An exposed β-strand poses a mixed chemical problem. Its backbone needs hydrogen-bond partners in register, while the nonpolar side chains around it need cover that does not strand their polar neighbors. The target here, a PEP-CTERM sorting domain-containing protein from an unclassified Methylophilus, presents such a site to a 92-residue minibinder. All structures and outcomes described are computed predictions, and none comes from an experiment.

Target sequence: MFMHWLKKLSIVTAAMIAFTGYAQATNVTLSYGTTDLLGVVNRDAGVIGGFTFNDVFDLDLQVPASLSYFITEMPDAAYNIVDSTFTYGLYDVDNNLLTTPSILTPGAYQLRVSGTADGFSGGQYFLSFNVTTPVPEPDLGLLMLVGLTMMGLVSLRKSHSA

Starting binder sequence: MEELERLVEEDKGMDLDSPEAFEKMRYVFNEGLRIMRESGDPESPEDKKAKAIISELQDIIKEYHIEKGRPEYPHPNFKELDDGVGYVERNN

Modelled complex:
């Protein structure tokens, strides 16, 4: 019951964010390495006070990867995002929220960034994607390798001196 | 980080239109972004300090242009100081 209610709250929050302001998409091709982006949401002429924004980064992941990201607002005299409203998340094509880092296959993903900007010129943020080889937990990979090695050694020992 | 603070302090007395000052400002800006990226935590002391340094740099640039009597202080945006970071603008 409690988890069911939490799921409903998450869905409502995501839907409310998706319906506030105008979503704008940017295509980003990701390969191994770091991709840094500065996001700027400018105040349109005639807009007074805080305004909402919804930025969508359509990610085209070219390689199997561990994908992580870092994002932070970059306030200054003319740009500010209201801290309590600054929200972001990485999603797959089925609209599932992913962790950072996530081990992913090549394909389409989205980073969604939302908030209320109240700076004189708008709001801005720094976004950095890091794409590395999809090495799961080293202990798991090491255990598999050790297991295969041990199986190989046993086979060699059982090669009969007949 | 101490070097970045020192460089920003040095800019206060410089001709900010000079190529030397521009390269210092560019270095400070891009190092600040690198520090934030590598910290990985926007609430860390390193991240907060890097943001403060970049904000001070922008204030110095703004005050310089006001002293020069230039039309509406050109907002020092990251495009002028960016060294290879992608720039994405949205209008709202």
């Amino acid at each position: 019951m409690f988890m069911h209610w939490l799921k409903k709250l998450s869905i409502v929050t995501a839907a409310m964010i998706a319906f506030t302001g105008y979503a704008q998409a940017t295509n980003v091709t990701l390969s191994y390495g770091t991709t840094d982006l500065l996001g700027v949401v400018n105040r349109d002429a005639g807009v007074i006070g805080g305004f909402t924004f919804n930025d969508v980064f359509d990610l085209d992941l070219q390689v199997p990867a561990s994908l992580s990201y870092f994002i932070t607002e970059m306030p200054d005299a003319a740009y500010n995002i209201v801290d309590s409203t600054f929200t972001y998340g990485l999603y797959d094509v089925d609209n599932n929220l992913l962790t950072t880092p996530s081990i992913l296959t090549p394909g389409a993903y989205q980073l969604r960034v939302s908030g209320t900007a109240d700076g004189f010129s708008g709001g801005q943020y720094f976004l950095s994607f890091n794409v590395t080889t999809p090495v799961p937990e080293p202990d798991l990979g090491l255990l598999m390798l050790v297991g295969l090695t041990m199986m190989g050694l046993v086979s060699l020992r059982k090669s009969h001196s007949a | 980080m101490e070097e970045l603070e020192r460089l920003v302090e040095e800019d206060k007395g410089m001709d900010l239109d000079s190529p030397e000052a521009f390269e210092k400002m560019r270095y400070v800006f891009n190092e600040g972004l690198r520090i934030m990226r590598e910290s990985g935590d926007p609430e860390s002391p390193e991240d907060k300090k890097a943001k403060a340094i970049i904000s001070e740099l922008q204030d110095i640039i703004k005050e310089y242009h006001i002293e020069k009597g230039r039309p509406e202080y050109p907002h020092p945006n990251f495009k002028e100081l960016d060294d290879g970071v992608g720039y994405v603008e949205r209008n709202n």

In the starting model, binder residues 86 to 92 form a strand that pairs with the target backbone at Asp36, Leu38, Val40, Asn42 and Asp44. The binder's helices cover an adjoining surface that includes target Phe70, Met74 and Phe126. Each mutant is made from the baseline, the best design so far, and compared with it.

Q58H ranks worse than the starting design. Binder Gln58, in the third helix, only grazes target Asp76 and Gln124. With histidine there, the complex cannot be modelled reliably, and so faint an original contact does little to explain why.

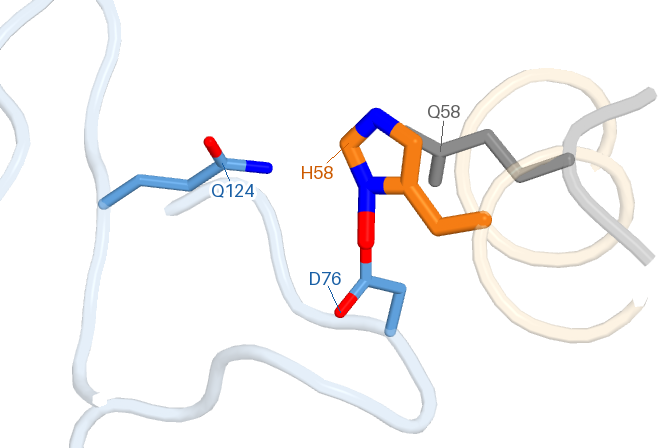
Q58H beside target Asp76 and Gln124, with the old side chain gray, the new one orange and target residues blue. Only one of the repeated predictions is pictured each time, with dashes for its possible hydrogen bonds; only those that persist from model to model count as bonds in the text.

R37H/K62L/R90M is expected to reduce affinity. Binder Arg37, in the second helix, forms a salt bridge with target Asp36. Arg90, on the binder strand, forms another with target Asp55 and hydrogen-bonds to Thr26 and the Gln24 backbone, whereas binder Lys62 has no lasting contact. The mutant has no dependable pose, but removing both arginines plausibly costs their charge pairing.

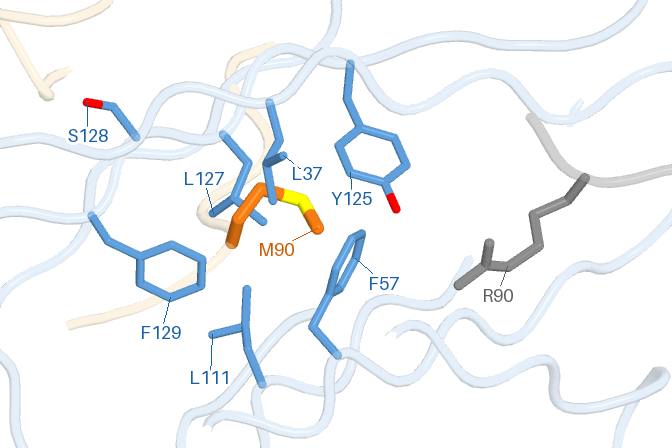
R90M laid onto the earlier design's pose, with target residues including Leu37, Phe57 and Leu127.

With R37W/N92E, the modelled interaction gets weaker. Tryptophan cannot reproduce the salt bridge of binder Arg37. At the binder's tip, Asn92 pairs with the backbone of target Asn42 and Asp44 and rests against Phe51, so glutamate could bring two acids together. Both explanations are conjecture, since the mutant's placement is uncertain.

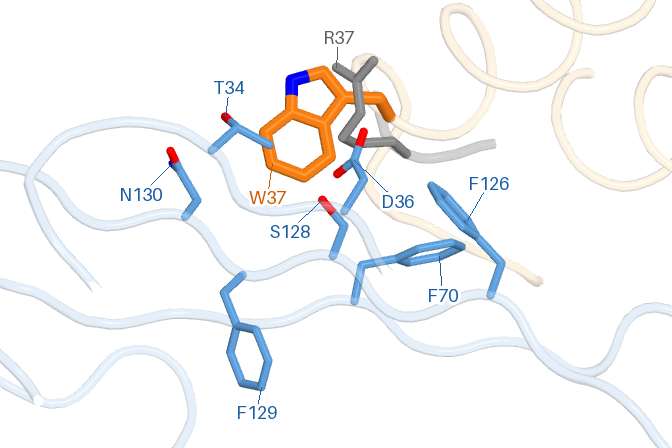
R37W superimposed on the earlier design's pose, near target Thr34, Asp36, Phe126 and Ser128.

F78V/N92H ranks worse, leaving the starting design as the baseline. Phe78, in the binder's fourth helix, lies against target Leu38 and Met74, which a short valine may fail to reach. Histidine alters the strand's tip at the same time, and no trustworthy structure emerges to help separate the effects.

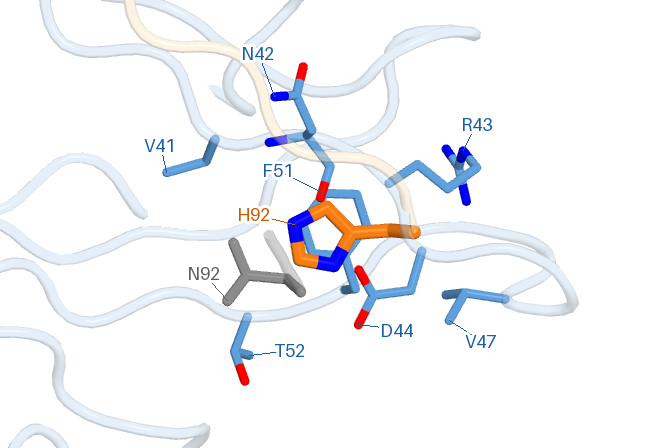
N92H laid onto the earlier design's pose, with target Asn42, Asp44 and Phe51 among the residues shown.

K62Y/G86I is expected to enhance affinity and becomes the baseline. Binder Gly86 offers only backbone hydrogen bonds, to target Asp36 and Leu38. Isoleucine keeps them and adds packing against target Leu37, and its β-branched side chain generally suits a strand better than glycine does. Binder position 62, in the third helix, has no persistent contact as either lysine or tyrosine. The contacts point toward Ile86, though neither mutation is tested alone.

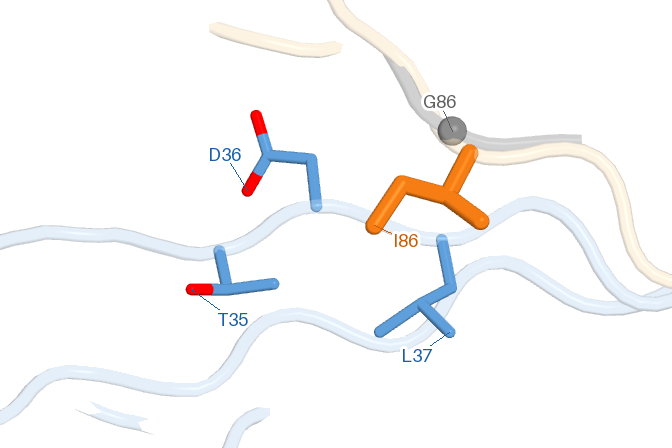
G86I alongside target Thr35, Asp36 and Leu37.

D82L makes the modelled interaction much stronger and is carried forward. Asp82, in a binder loop, has no stable partner, whereas leucine settles against target Leu38. Replacing a carboxylate with a hydrocarbon probably helps shield that nonpolar side chain from water. Elsewhere, binder Phe29 also reaches Leu38, and binder Ser55 and Asn91 gain hydrogen bonds to target Asp76 and Asn42, respectively. Binder His75 gives up its contacts with target Asp76 and Tyr79.

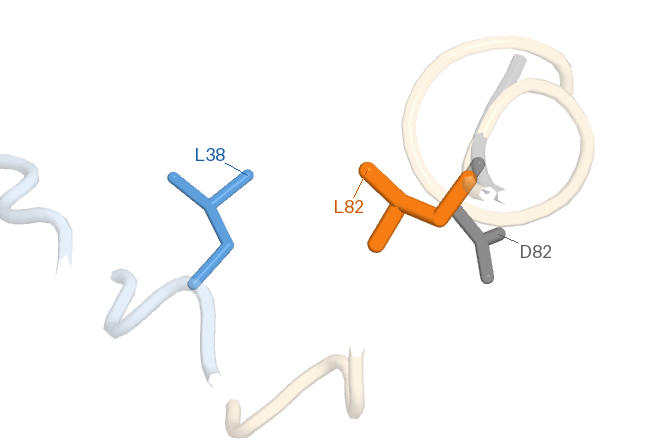
D82L next to target Leu38.

L33V/F78I/E89N ranks far worse than this new baseline. In the second helix, binder Leu33 spans target Met74 and Phe126, but valine reaches only Phe126. Binder Phe78 now merely brushes target Tyr79, and its isoleucine replacement meets Leu38. On the binder strand, Asn89 preserves the hydrogen bond that Glu89 makes to target Asn42. Binder Phe29, Met36 and Arg37 each lose packing, which suggests a loosened helix without identifying the mutation responsible.

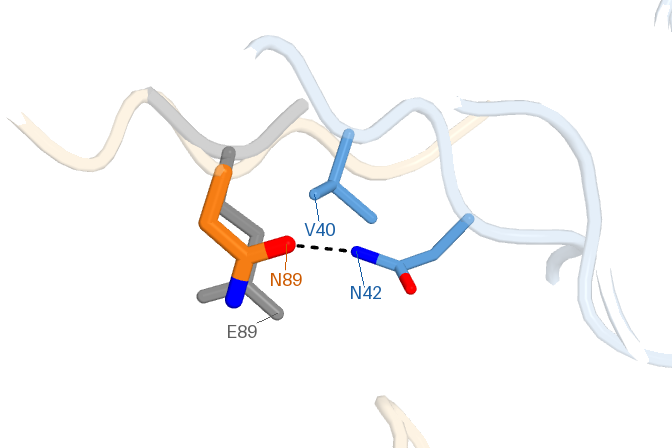
E89N with target Val40 and Asn42.

E89T is expected to reduce affinity sharply. Threonine loses the hydrogen bond from binder Glu89 to target Asn42 and only skims Val40 and Asn42. Farther away, the binder's second helix loses contacts with target Leu38 and Met74. Threonine ordinarily suits a strand, so the particular polar contact may matter more here than strand propensity.

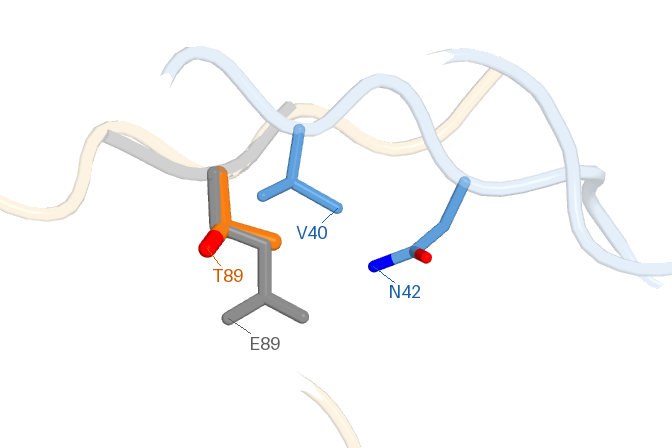
E89T beside target Val40 and Asn42.

For Q58F, the modelled interaction gets much weaker. In the current baseline, binder Gln58 hydrogen-bonds to target Gln124. Phenylalanine trades that bond for packing against target Met74 and Asp76, while binder Met36 loses its hold on Met74. Together with the histidine result, this suggests that a flexible amide fits the position better than a ring.

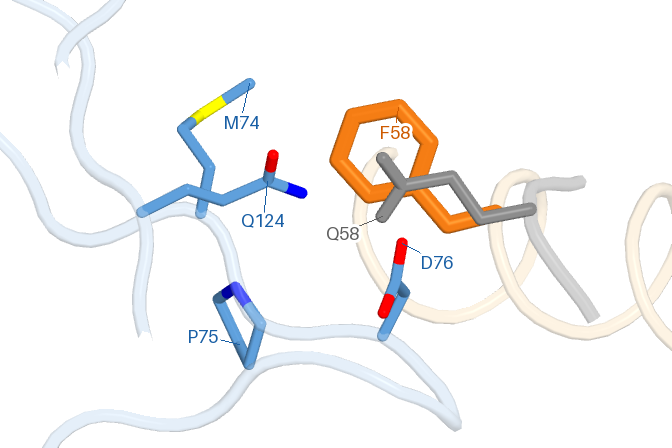
Q58F among target Met74, Pro75, Asp76 and Gln124.

P42N ranks far worse. Pro42, in a binder loop, sits against target Phe70 and Thr72, and asparagine retains only the Phe70 contact. Proline offers a compact nonpolar surface and restricts its own backbone. It may thereby position the preceding helix, which loses packing on target Leu38, Met74 and Phe126 in the mutant.

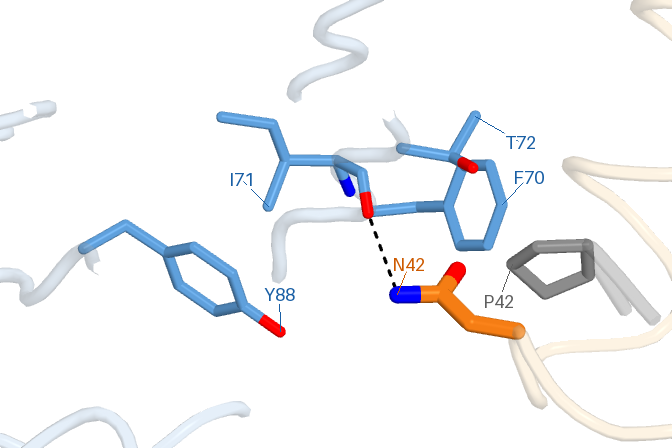
P42N with target Phe70, Ile71, Thr72 and Tyr88.

L33E/F78Y is expected to reduce affinity greatly. Glutamate puts a charge where binder Leu33 touches target Met74 and Phe126, neither of which can compensate for stripping water from a carboxylate. Tyrosine adds a hydroxyl to a binder ring only lightly engaged with target Tyr79. The charge seems the likelier problem, but the mutations come together and yield no reliable pose.

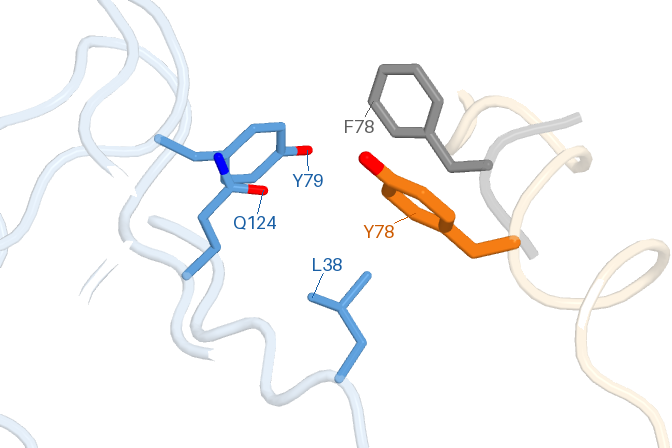
F78Y superimposed on the earlier design's pose, with target Leu38, Tyr79 and Gln124.

P42Q/I54Y/Y62L gives a much weaker modelled interaction. Binder Gln42 keeps proline's contact with target Phe70 and adds hydrogen bonds to target Tyr88 and the Ile71 backbone, but loses Thr72. In the binder's third helix, Tyr54 touches target Met74 as isoleucine does, while Leu62 meets target Ala77 in place of the Phe120 contact that Tyr62 has by now acquired. The new hydrogen bonds do not rescue the mutant, and losing proline may again contribute.

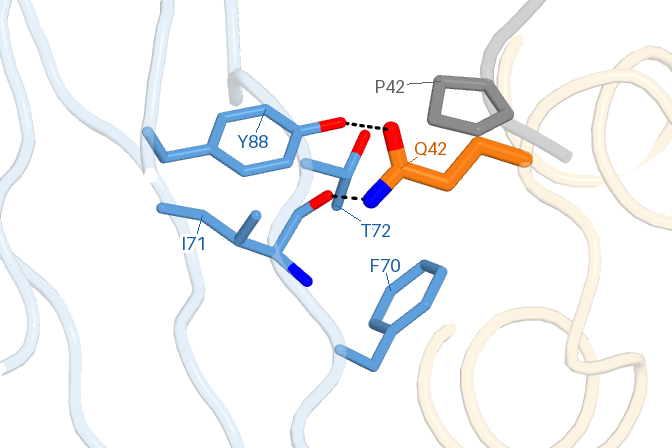
P42Q near target Phe70, Ile71, Thr72 and Tyr88.

N91D leaves predicted affinity about the same and is not retained. On the binder strand, aspartate preserves the hydrogen bond of Asn91 to target Asn42 but brings a negative charge close to target Asp44. The preserved bond may be why the exchange is tolerated.

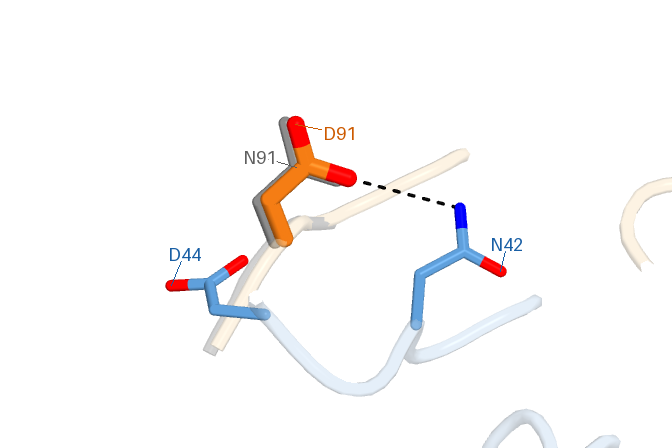
N91D beside target Asn42 and Asp44.

D11L/Y73P/F78I ranks better, and all three mutations enter the baseline. Binder Ile78 packs against target Tyr79, which phenylalanine only brushes. Pro73, in a binder loop, lightly touches target Ser121 where tyrosine has no regular partner, and position 11 in the first helix makes no steady contact before or after. Binder Tyr87 loses its contact with target Leu38. Closer packing or a stiffer loop could account for the gain, but F78I also appears in an earlier mutant that ranks far worse and cannot take the credit alone.

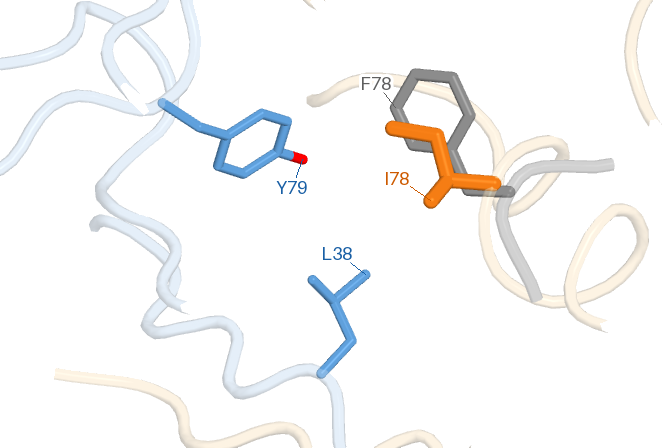
F78I with target Leu38 and Tyr79.

K51L/N91T/N92M is expected to reduce affinity substantially. Lys51, in the binder's third helix, hydrogen-bonds to target Thr72, whereas leucine offers only packing on Met74 and Pro75. Binder Thr91 touches target Asn42 and Asp44 but lacks asparagine's hydrogen bond. Binder Met92 keeps its contacts with target Asn42 and Phe51 and adds Val41, yet loses the backbone bonds to Asp44. Taken together, the extra nonpolar contact seems a poor exchange for these directional bonds.

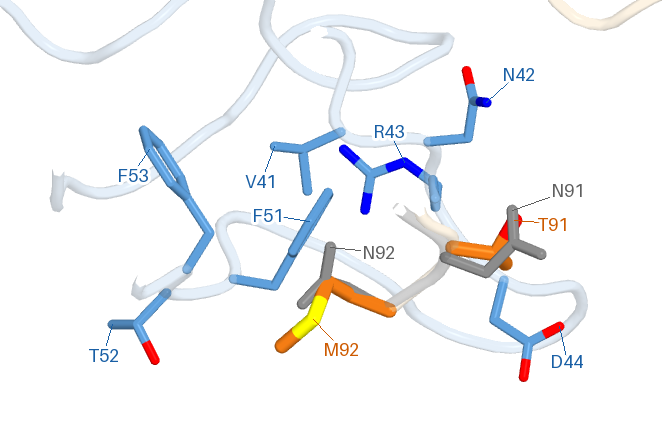
N92M and N91T with target residues including Val41, Asn42, Asp44 and Phe51.

With D47V, the ranking is essentially unchanged, and the baseline keeps aspartate. Either side chain at this position in the binder's third helix makes only glancing contact with target Phe70, so valine presumably buries little more surface. A salt bridge appears between binder Lys51 and target Glu73 without evident benefit.

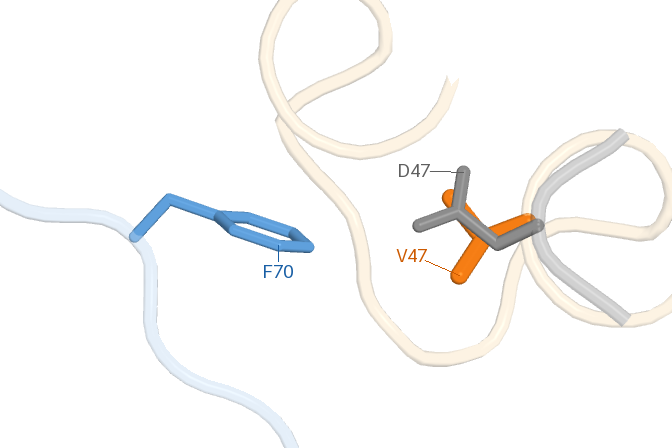
D47V near target Phe70.

L82Y makes the modelled interaction far weaker. Like leucine, tyrosine lies against target Leu38, and binder Tyr87 regains contact there. However, binder Phe29 parts from Leu38, binder Leu33 from target Met74, and binder Ser55 from target Asp76. The larger, flatter side chain may keep the helices from seating, which would make shape as important as nonpolar character.

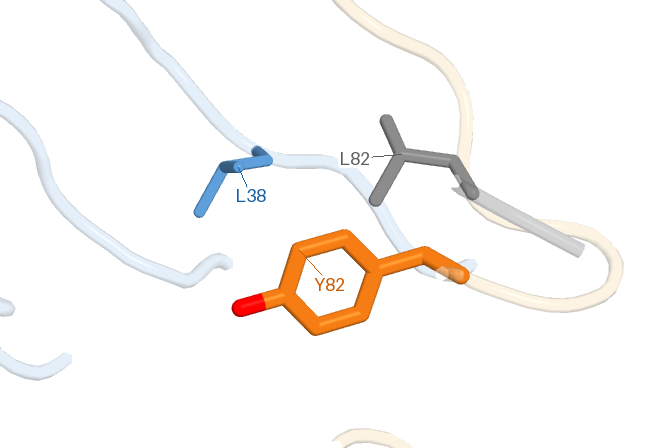
L82Y next to target Leu38.

The best design overall carries D11L/K62Y/Y73P/F78I/D82L/G86I. It ranks far better than the start, and its interface is predicted with confidence.

Its sequence: MEELERLVEELKGMDLDSPEAFEKMRYVFNEGLRIMRESGDPESPEDKKAKAIISELQDIIYEYHIEKGRPEPPHPNIKELLDGVIYVERNN

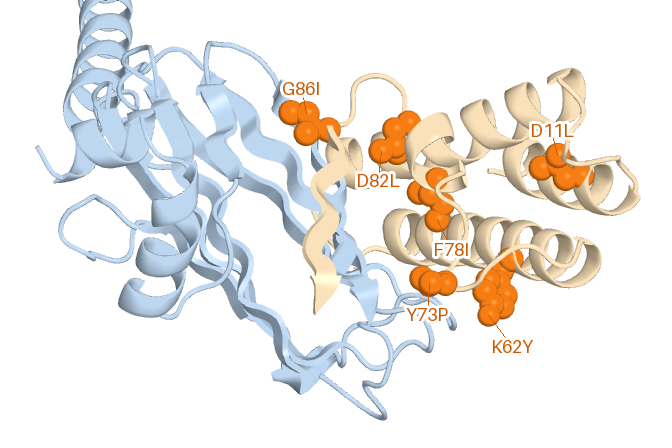
The whole final complex, with the target pale blue, the binder pale orange and side chains that differ from the start as orange spheres.

The predictions favor a binder that pairs a strand with the target from Asp36 to Asp44 and covers the nonpolar surface alongside. The clearest single gain comes from leucine at binder position 82, which joins Phe29 over target Leu38 and outranks both aspartate and tyrosine. Isoleucines at binder positions 86 and 78 meet target Leu37 and Tyr79, respectively, though their support comes from combined mutations. Binder Leu33, Met36 and Pro42 supply nonpolar cover for the patch formed by target Phe70, Met74 and Phe126.

Around that packing, the favored designs keep polar side chains with specific target partners: binder Arg37 with Asp36, Lys51 with Thr72, Gln58 with Gln124, Arg90 with Thr26, and Glu89 and Asn91 with Asn42. Single mutations argue against a ring at binder position 58, asparagine at 42 and threonine at 89. Combined ones caution, less specifically, against shortening or charging Leu33, removing the interface arginines, or exchanging hydrogen bonds for nonpolar bulk. A new local contact is seldom favored when the second helix loses its packing in return.